Mutating an antibody Fv against a PEP-utilising enzyme mobile domain

The target was a PEP-utilising enzyme mobile domain-containing protein from Bacteria candidate phyla.

Target sequence: MQQIKGFAGSQGSVTDIARVLLDINEIGKFEAGNILVTVSTSPQWTPIMRLASAIVTDIGGSLSHAAIVSREFGIPAVVGTKKATKTIKDGQKITVDGSKGIVYLS

Starting Fv, numbered sequentially along each chain: VH: EVQLVESGGGLVQPGGSLRLSCAASGFSISDYAIHWVRQAPGKGLEWVARIRPGSGTTRYADSVKGRFTISADTSKNTAYLQMNSLRAEDTAVYYCAKVGDSGAIPGLGVWGQGTLVTVSS VL: DIQMTQSPSSLSASVGDRVTITCRASQDLGGDDDNPVAWYQQKPGKAPKLLIYWASKLQSGVPSRFSGSGSGTDFTLTISSLQPEDFATYYCQQTGPFTITFGQGTKVEIK

All structures and effects on binding came from computational prediction, and none was measured.

After VL P97Y in round 1, the binder was predicted to hold the target much more loosely than the starting design, which remained the current lead. This CDR-L3 proline had rested against target S53, whereas the tyrosine variant could not be placed reliably. The site may have depended on proline's compact ring and the restraint it puts on the backbone.

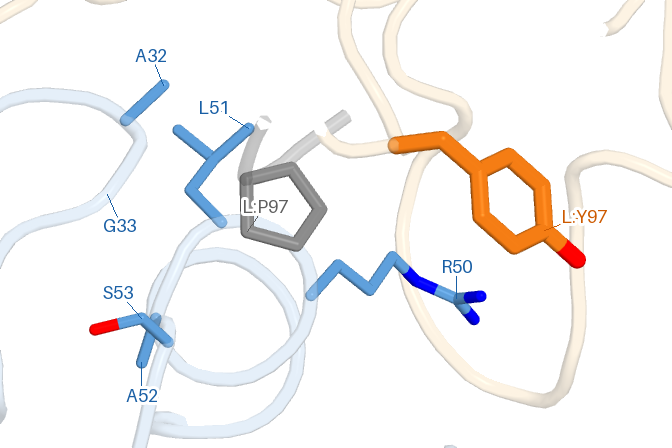
VL P97Y laid onto the earlier pose near target A52 and S53, with the old side chain gray, the new one orange and target residues blue. Dashes in these pictures mark polar contacts in a single prediction; some don't hold up in repeat predictions, and the text doesn't count them.

The prediction for round 2, VH Y32L/T57R, was that binding fell sharply. VH Y32 in CDR-H1 had packed against target E31, and VH T57 in CDR-H2 had hydrogen-bonded to target D16. Arginine beside an aspartate can look attractive, but it is much longer than threonine. The complex became uncertain, and neither mutation could be blamed individually.

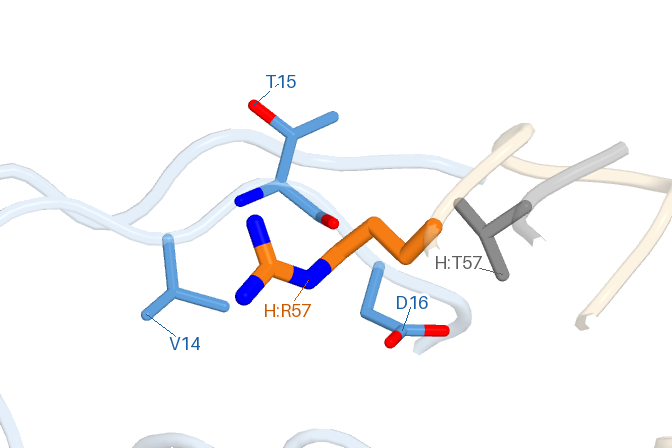
VH T57R near target V14, T15 and D16.

The modelled affinity of VL D34V, in round 3, came out about even with the current lead, and it was not kept. The CDR-L1 aspartate had packed against target P47, and valine reached both T46 and P47. In CDR-H3, VH G103 gained a backbone hydrogen bond with target G28, and VH A104 met target I27. These additions brought no net benefit, but the aspartate's charge appeared dispensable.

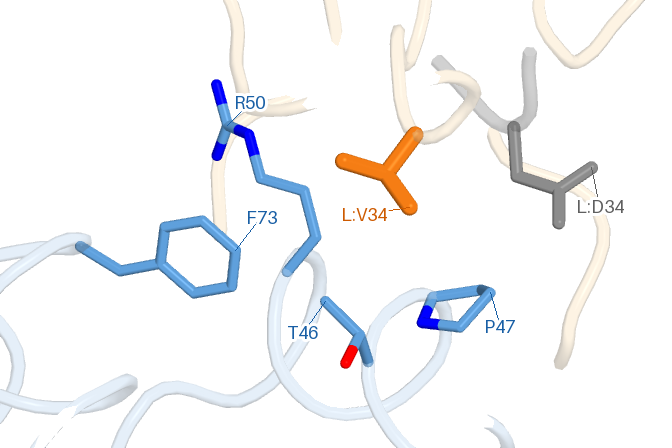
VL D34V near target T46, P47 and R50.

With VH P106E in round 4, the binder was expected to grip far more loosely than the current lead. The CDR-H3 proline had only grazed target L51, and no trustworthy pose emerged with glutamate. Putting a charge beside a leucine while freeing the loop's backbone could have been costly.

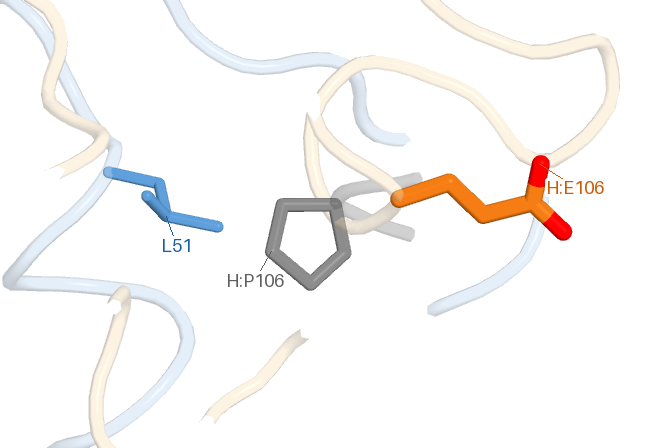
VH P106E near target L51.

For VH S55L/S102D in round 5, computed binding was far down. VH S55 in CDR-H2 had hydrogen-bonded to target D16, packed against I17 and K93, and bonded to K93 through its backbone. VH S102 in CDR-H3 had merely brushed target G28. Leucine lacks serine's hydroxyl, a plausible cause, but the paired mutations and an unresolved pose left this unproven.

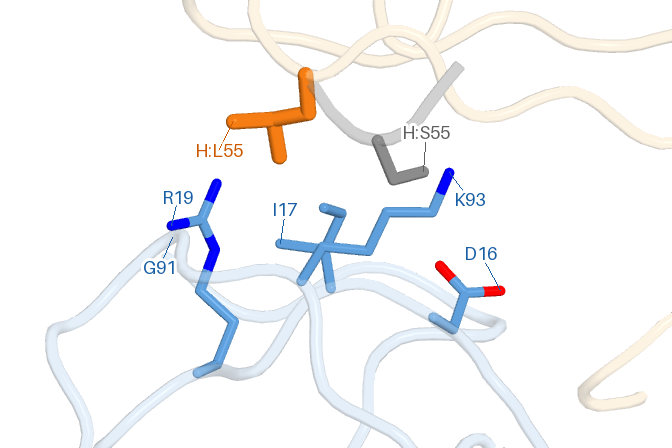
VH S55L near target D16, I17 and K93.

In round 6, the predicted affinity of VL G31Q/F98V came out far behind the current lead. VL G31 in CDR-L1 had been at the edge of target R50, and VL F98 in CDR-L3 had lain against target S53. The variant had no dependable pose. Losing either glycine's flexibility or phenylalanine's broad surface might have been responsible.

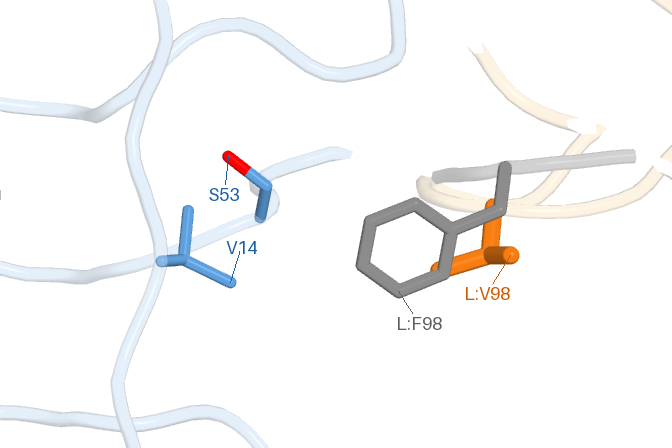
VL F98V near target V14 and S53.

After VL P36Y in round 7, the modelled hold on the target was much looser than that of the current lead. This CDR-L1 proline had made slight contact with the helical target residues R50 and L51, and the tyrosine variant found no convincing position. A bulky ring may have crowded the helix or reshaped the loop.

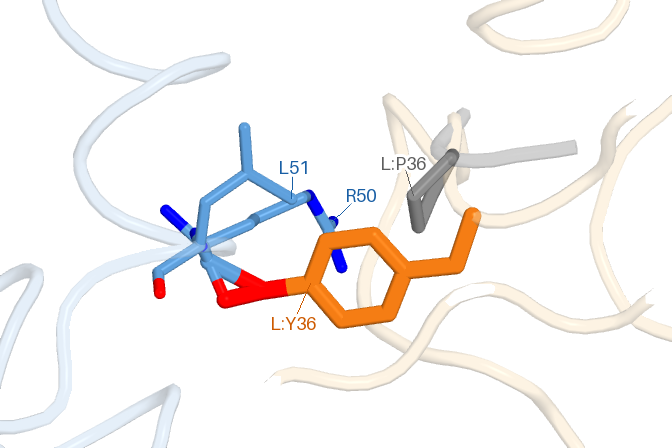
VL P36Y near target R50 and L51.

Round 8 tested VL W54M, and predicted binding dropped steeply. The CDR-L2 tryptophan had covered target P47 and L51, a nonpolar patch well suited to a flat aromatic ring. With methionine the pose was uncertain, suggesting that a flexible hydrophobic chain could not replace that rigid surface.

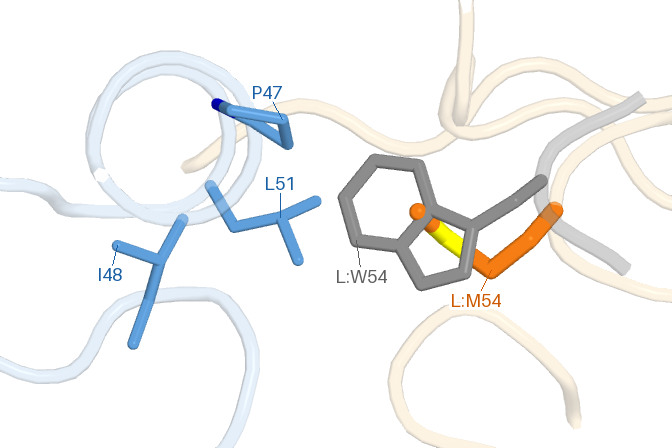
VL W54M near target P47, I48 and L51.

The computed affinity of VH G54Q, in round 9, came out ahead of the starting design, and this variant became the current lead. Glycine in CDR-H2 had scarcely reached target I17. Glutamine packed against it and hydrogen-bonded to the backbone of target G91, although VH V99 lost its contact with target E31. The gain probably came from a side chain long enough to lie along one strand residue and offer an amide to another.

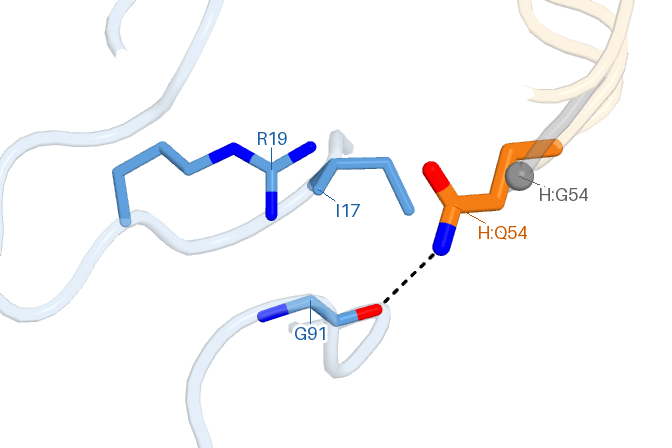
VH G54Q near target I17, R19 and G91.

With VH Y32M and VL P36W together in round 10, the binder was predicted to hold on far more loosely than the current lead. In that lead, VH Y32 only skimmed target E31, as VL P36 did target R50 and L51. No reliable complex was obtained. The result echoed the earlier aromatic substitution at VL 36, though the methionine could also have contributed.

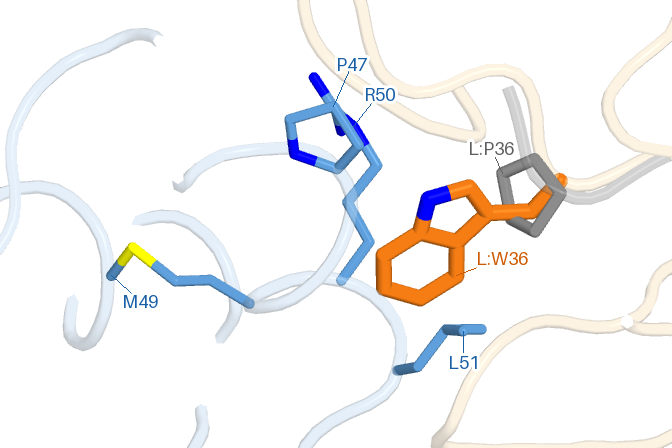
VL P36W laid onto the earlier pose near target P47, R50 and L51.

For VL P97A in round 11, the forecast was a large fall in binding. Proline had packed against target A52 and S53, and alanine exchanged this for a backbone hydrogen bond with target G33. A salt bridge in the current lead, between VH R50 and target D16, also disappeared. Since both a smaller and a larger residue had fared badly, proline's particular shape seemed to matter.

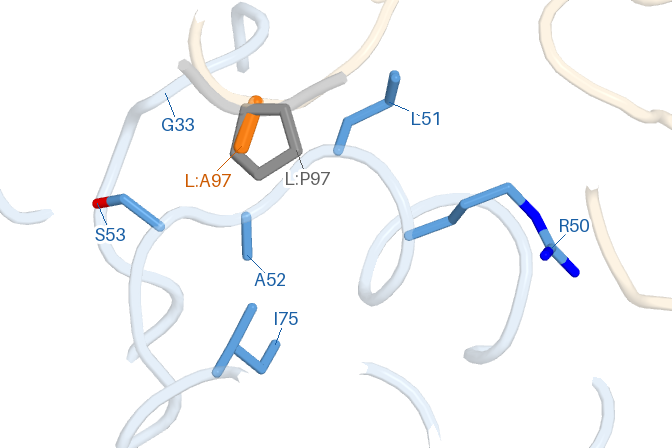
VL P97A near target G33, A52 and S53.

The expected affinity of VL P97H, in round 12, also came out well behind the current lead. The packing against target A52 and S53 gave way to an ill-defined pose. Histidine has a ring but does not constrain the backbone, so this supported a structural role for the proline.

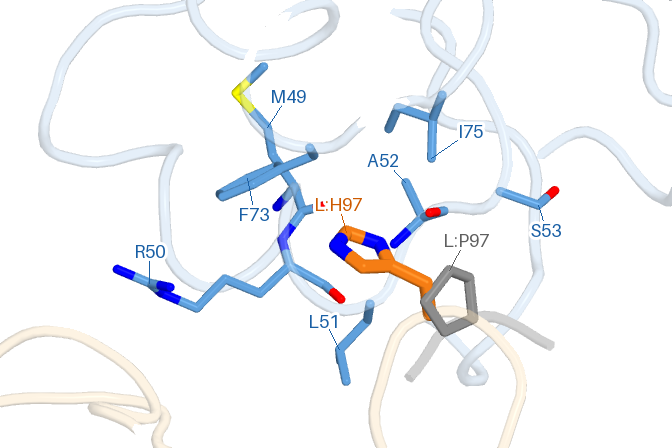
VL P97H near target L51, A52 and S53.

After VL P36F in round 13, the predicted grip was much weaker than the current lead's. Proline's light touch on target R50 and L51 was again replaced by an uncertain complex. Phenylalanine lacks tyrosine's hydroxyl, so bulk or the loss of proline was a likelier explanation than polarity.

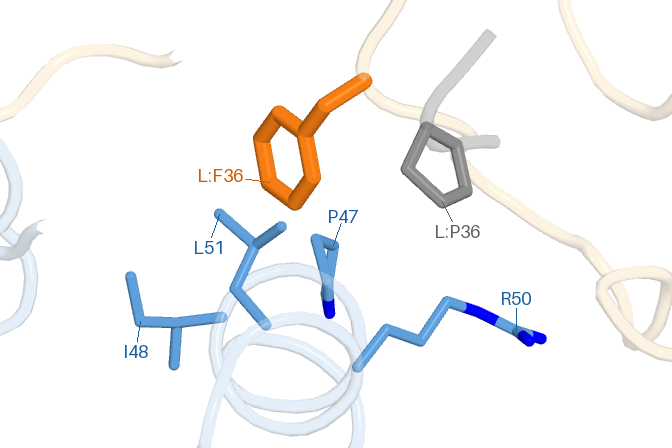
VL P36F near target P47, R50 and L51.

In round 14, VH R50G with VL D33E sent modelled binding far down. Glycine at VH 50 in CDR-H2 gave up the salt bridge to target D16 and made no lasting contact. In CDR-L1, VL D33 had packed against target T46, while glutamate only brushed P47. VL P36 settled against target L51, but VH Q54 lost its bond to target G91. The missing salt bridge was a likely contributor, though it was not tested alone.

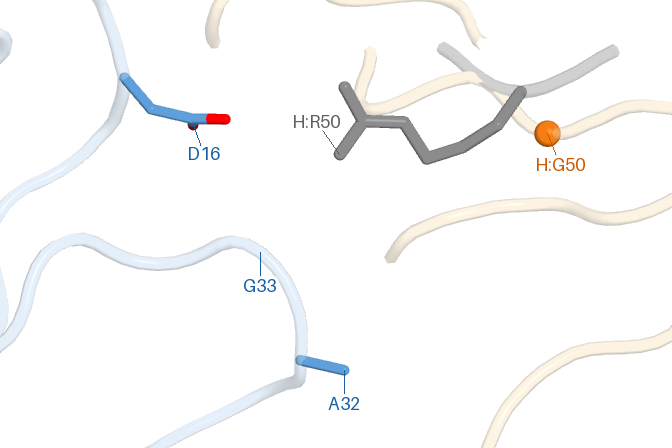
VH R50G near target D16, A32 and G33.

The predicted affinity of VH A33M, in round 15, trailed the current lead by a wide margin. Methionine kept this CDR-H1 position's backbone hydrogen bond to target E31 and added packing against E31 and A32, but the salt bridge from VH R50 to target D16 was lost. The larger side chain may have disturbed a neighbouring interaction worth more than its own new contacts.

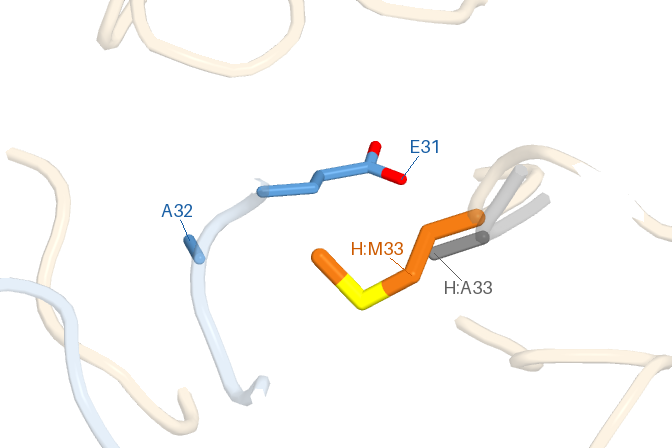
VH A33M near target E31 and A32.

With VH G103K in round 16, the binder was expected to hold on more tightly than the current lead, which it replaced. The CDR-H3 glycine had hovered near target G28, F30, E31 and A32. Lysine packed against target K29 and E31, while coming close to the like charge of target R19. Its long side chain presumably added enough contact to outweigh any repulsion.

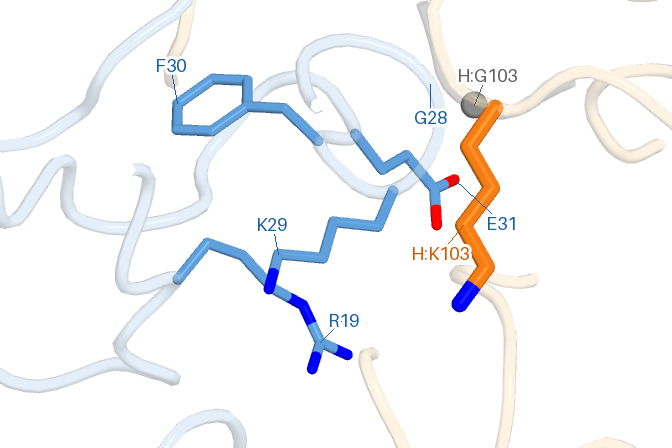
VH G103K near target R19, K29 and E31.

For VH S102N with VL N35S in round 17, computed binding was up, and both were carried into the current lead. VH 102 went from no stable contact to grazing target G28, while VL 35 in CDR-L1 had no persistent contact before or after. VH V99 regained its packing against target E31. These small shifts did not clearly explain the gain or show which mutation produced it.

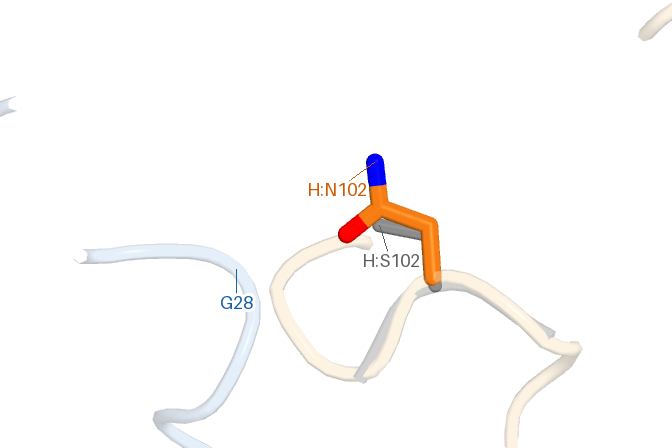
VH S102N near target G28.

The modelled affinity of VL D28S, in round 18, came out roughly level with the current lead, and it was not kept. Aspartate and serine at this CDR-L1 position both made only marginal contact with target R50, so the negative charge apparently contributed little.

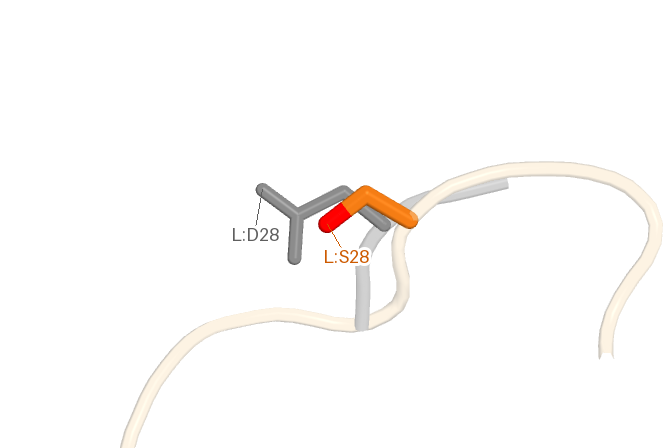
VL D28S, with no target residue close enough to be drawn.

The best design overall was the round 17 variant, carrying VH G54Q/S102N/G103K and VL N35S. It had a confidently modelled interface and was predicted to bind far better than the starting Fv.

Final sequence: VH: EVQLVESGGGLVQPGGSLRLSCAASGFSISDYAIHWVRQAPGKGLEWVARIRPQSGTTRYADSVKGRFTISADTSKNTAYLQMNSLRAEDTAVYYCAKVGDNKAIPGLGVWGQGTLVTVSS VL: DIQMTQSPSSLSASVGDRVTITCRASQDLGGDDDSPVAWYQQKPGKAPKLLIYWASKLQSGVPSRFSGSGSGTDFTLTISSLQPEDFATYYCQQTGPFTITFGQGTKVEIK

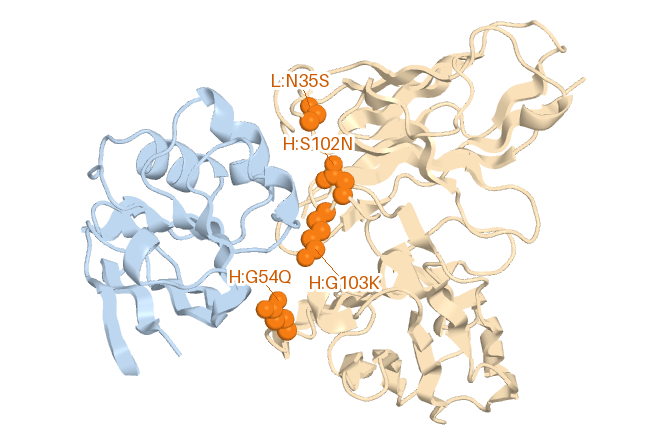
The final complex, with the target pale blue, the binder pale orange and side chains that differ from the start as orange spheres.

On the VH side, the predictions favored positive and hydrogen-bonding groups around target D16 and E31. VH R50 and R52 formed salt bridges with D16, and R52 also paired with E31. The small hydroxyl side chains of VH S55 and T57 bonded to D16, while VH A33 bonded to E31 through its backbone and was better left small. The clearest gains came from extending glycines that had hardly reached the target: glutamine at VH 54 toward target I17 and G91, and lysine at VH 103 toward target K29 and E31.

Around target P47, R50 and L51, the predictions favored rigid, nonpolar surfaces, supplied by VL W54, VL P36 and VH P106. The neighbouring target A52 and S53 suited proline at VL 97, with VL F98 alongside on V14 and S53. VL 28 and 34 each tolerated losing their charge, without benefit. The predictions argued against replacing those prolines or the tryptophan, and against adding local contacts at the expense of the salt bridge between VH R50 and target D16.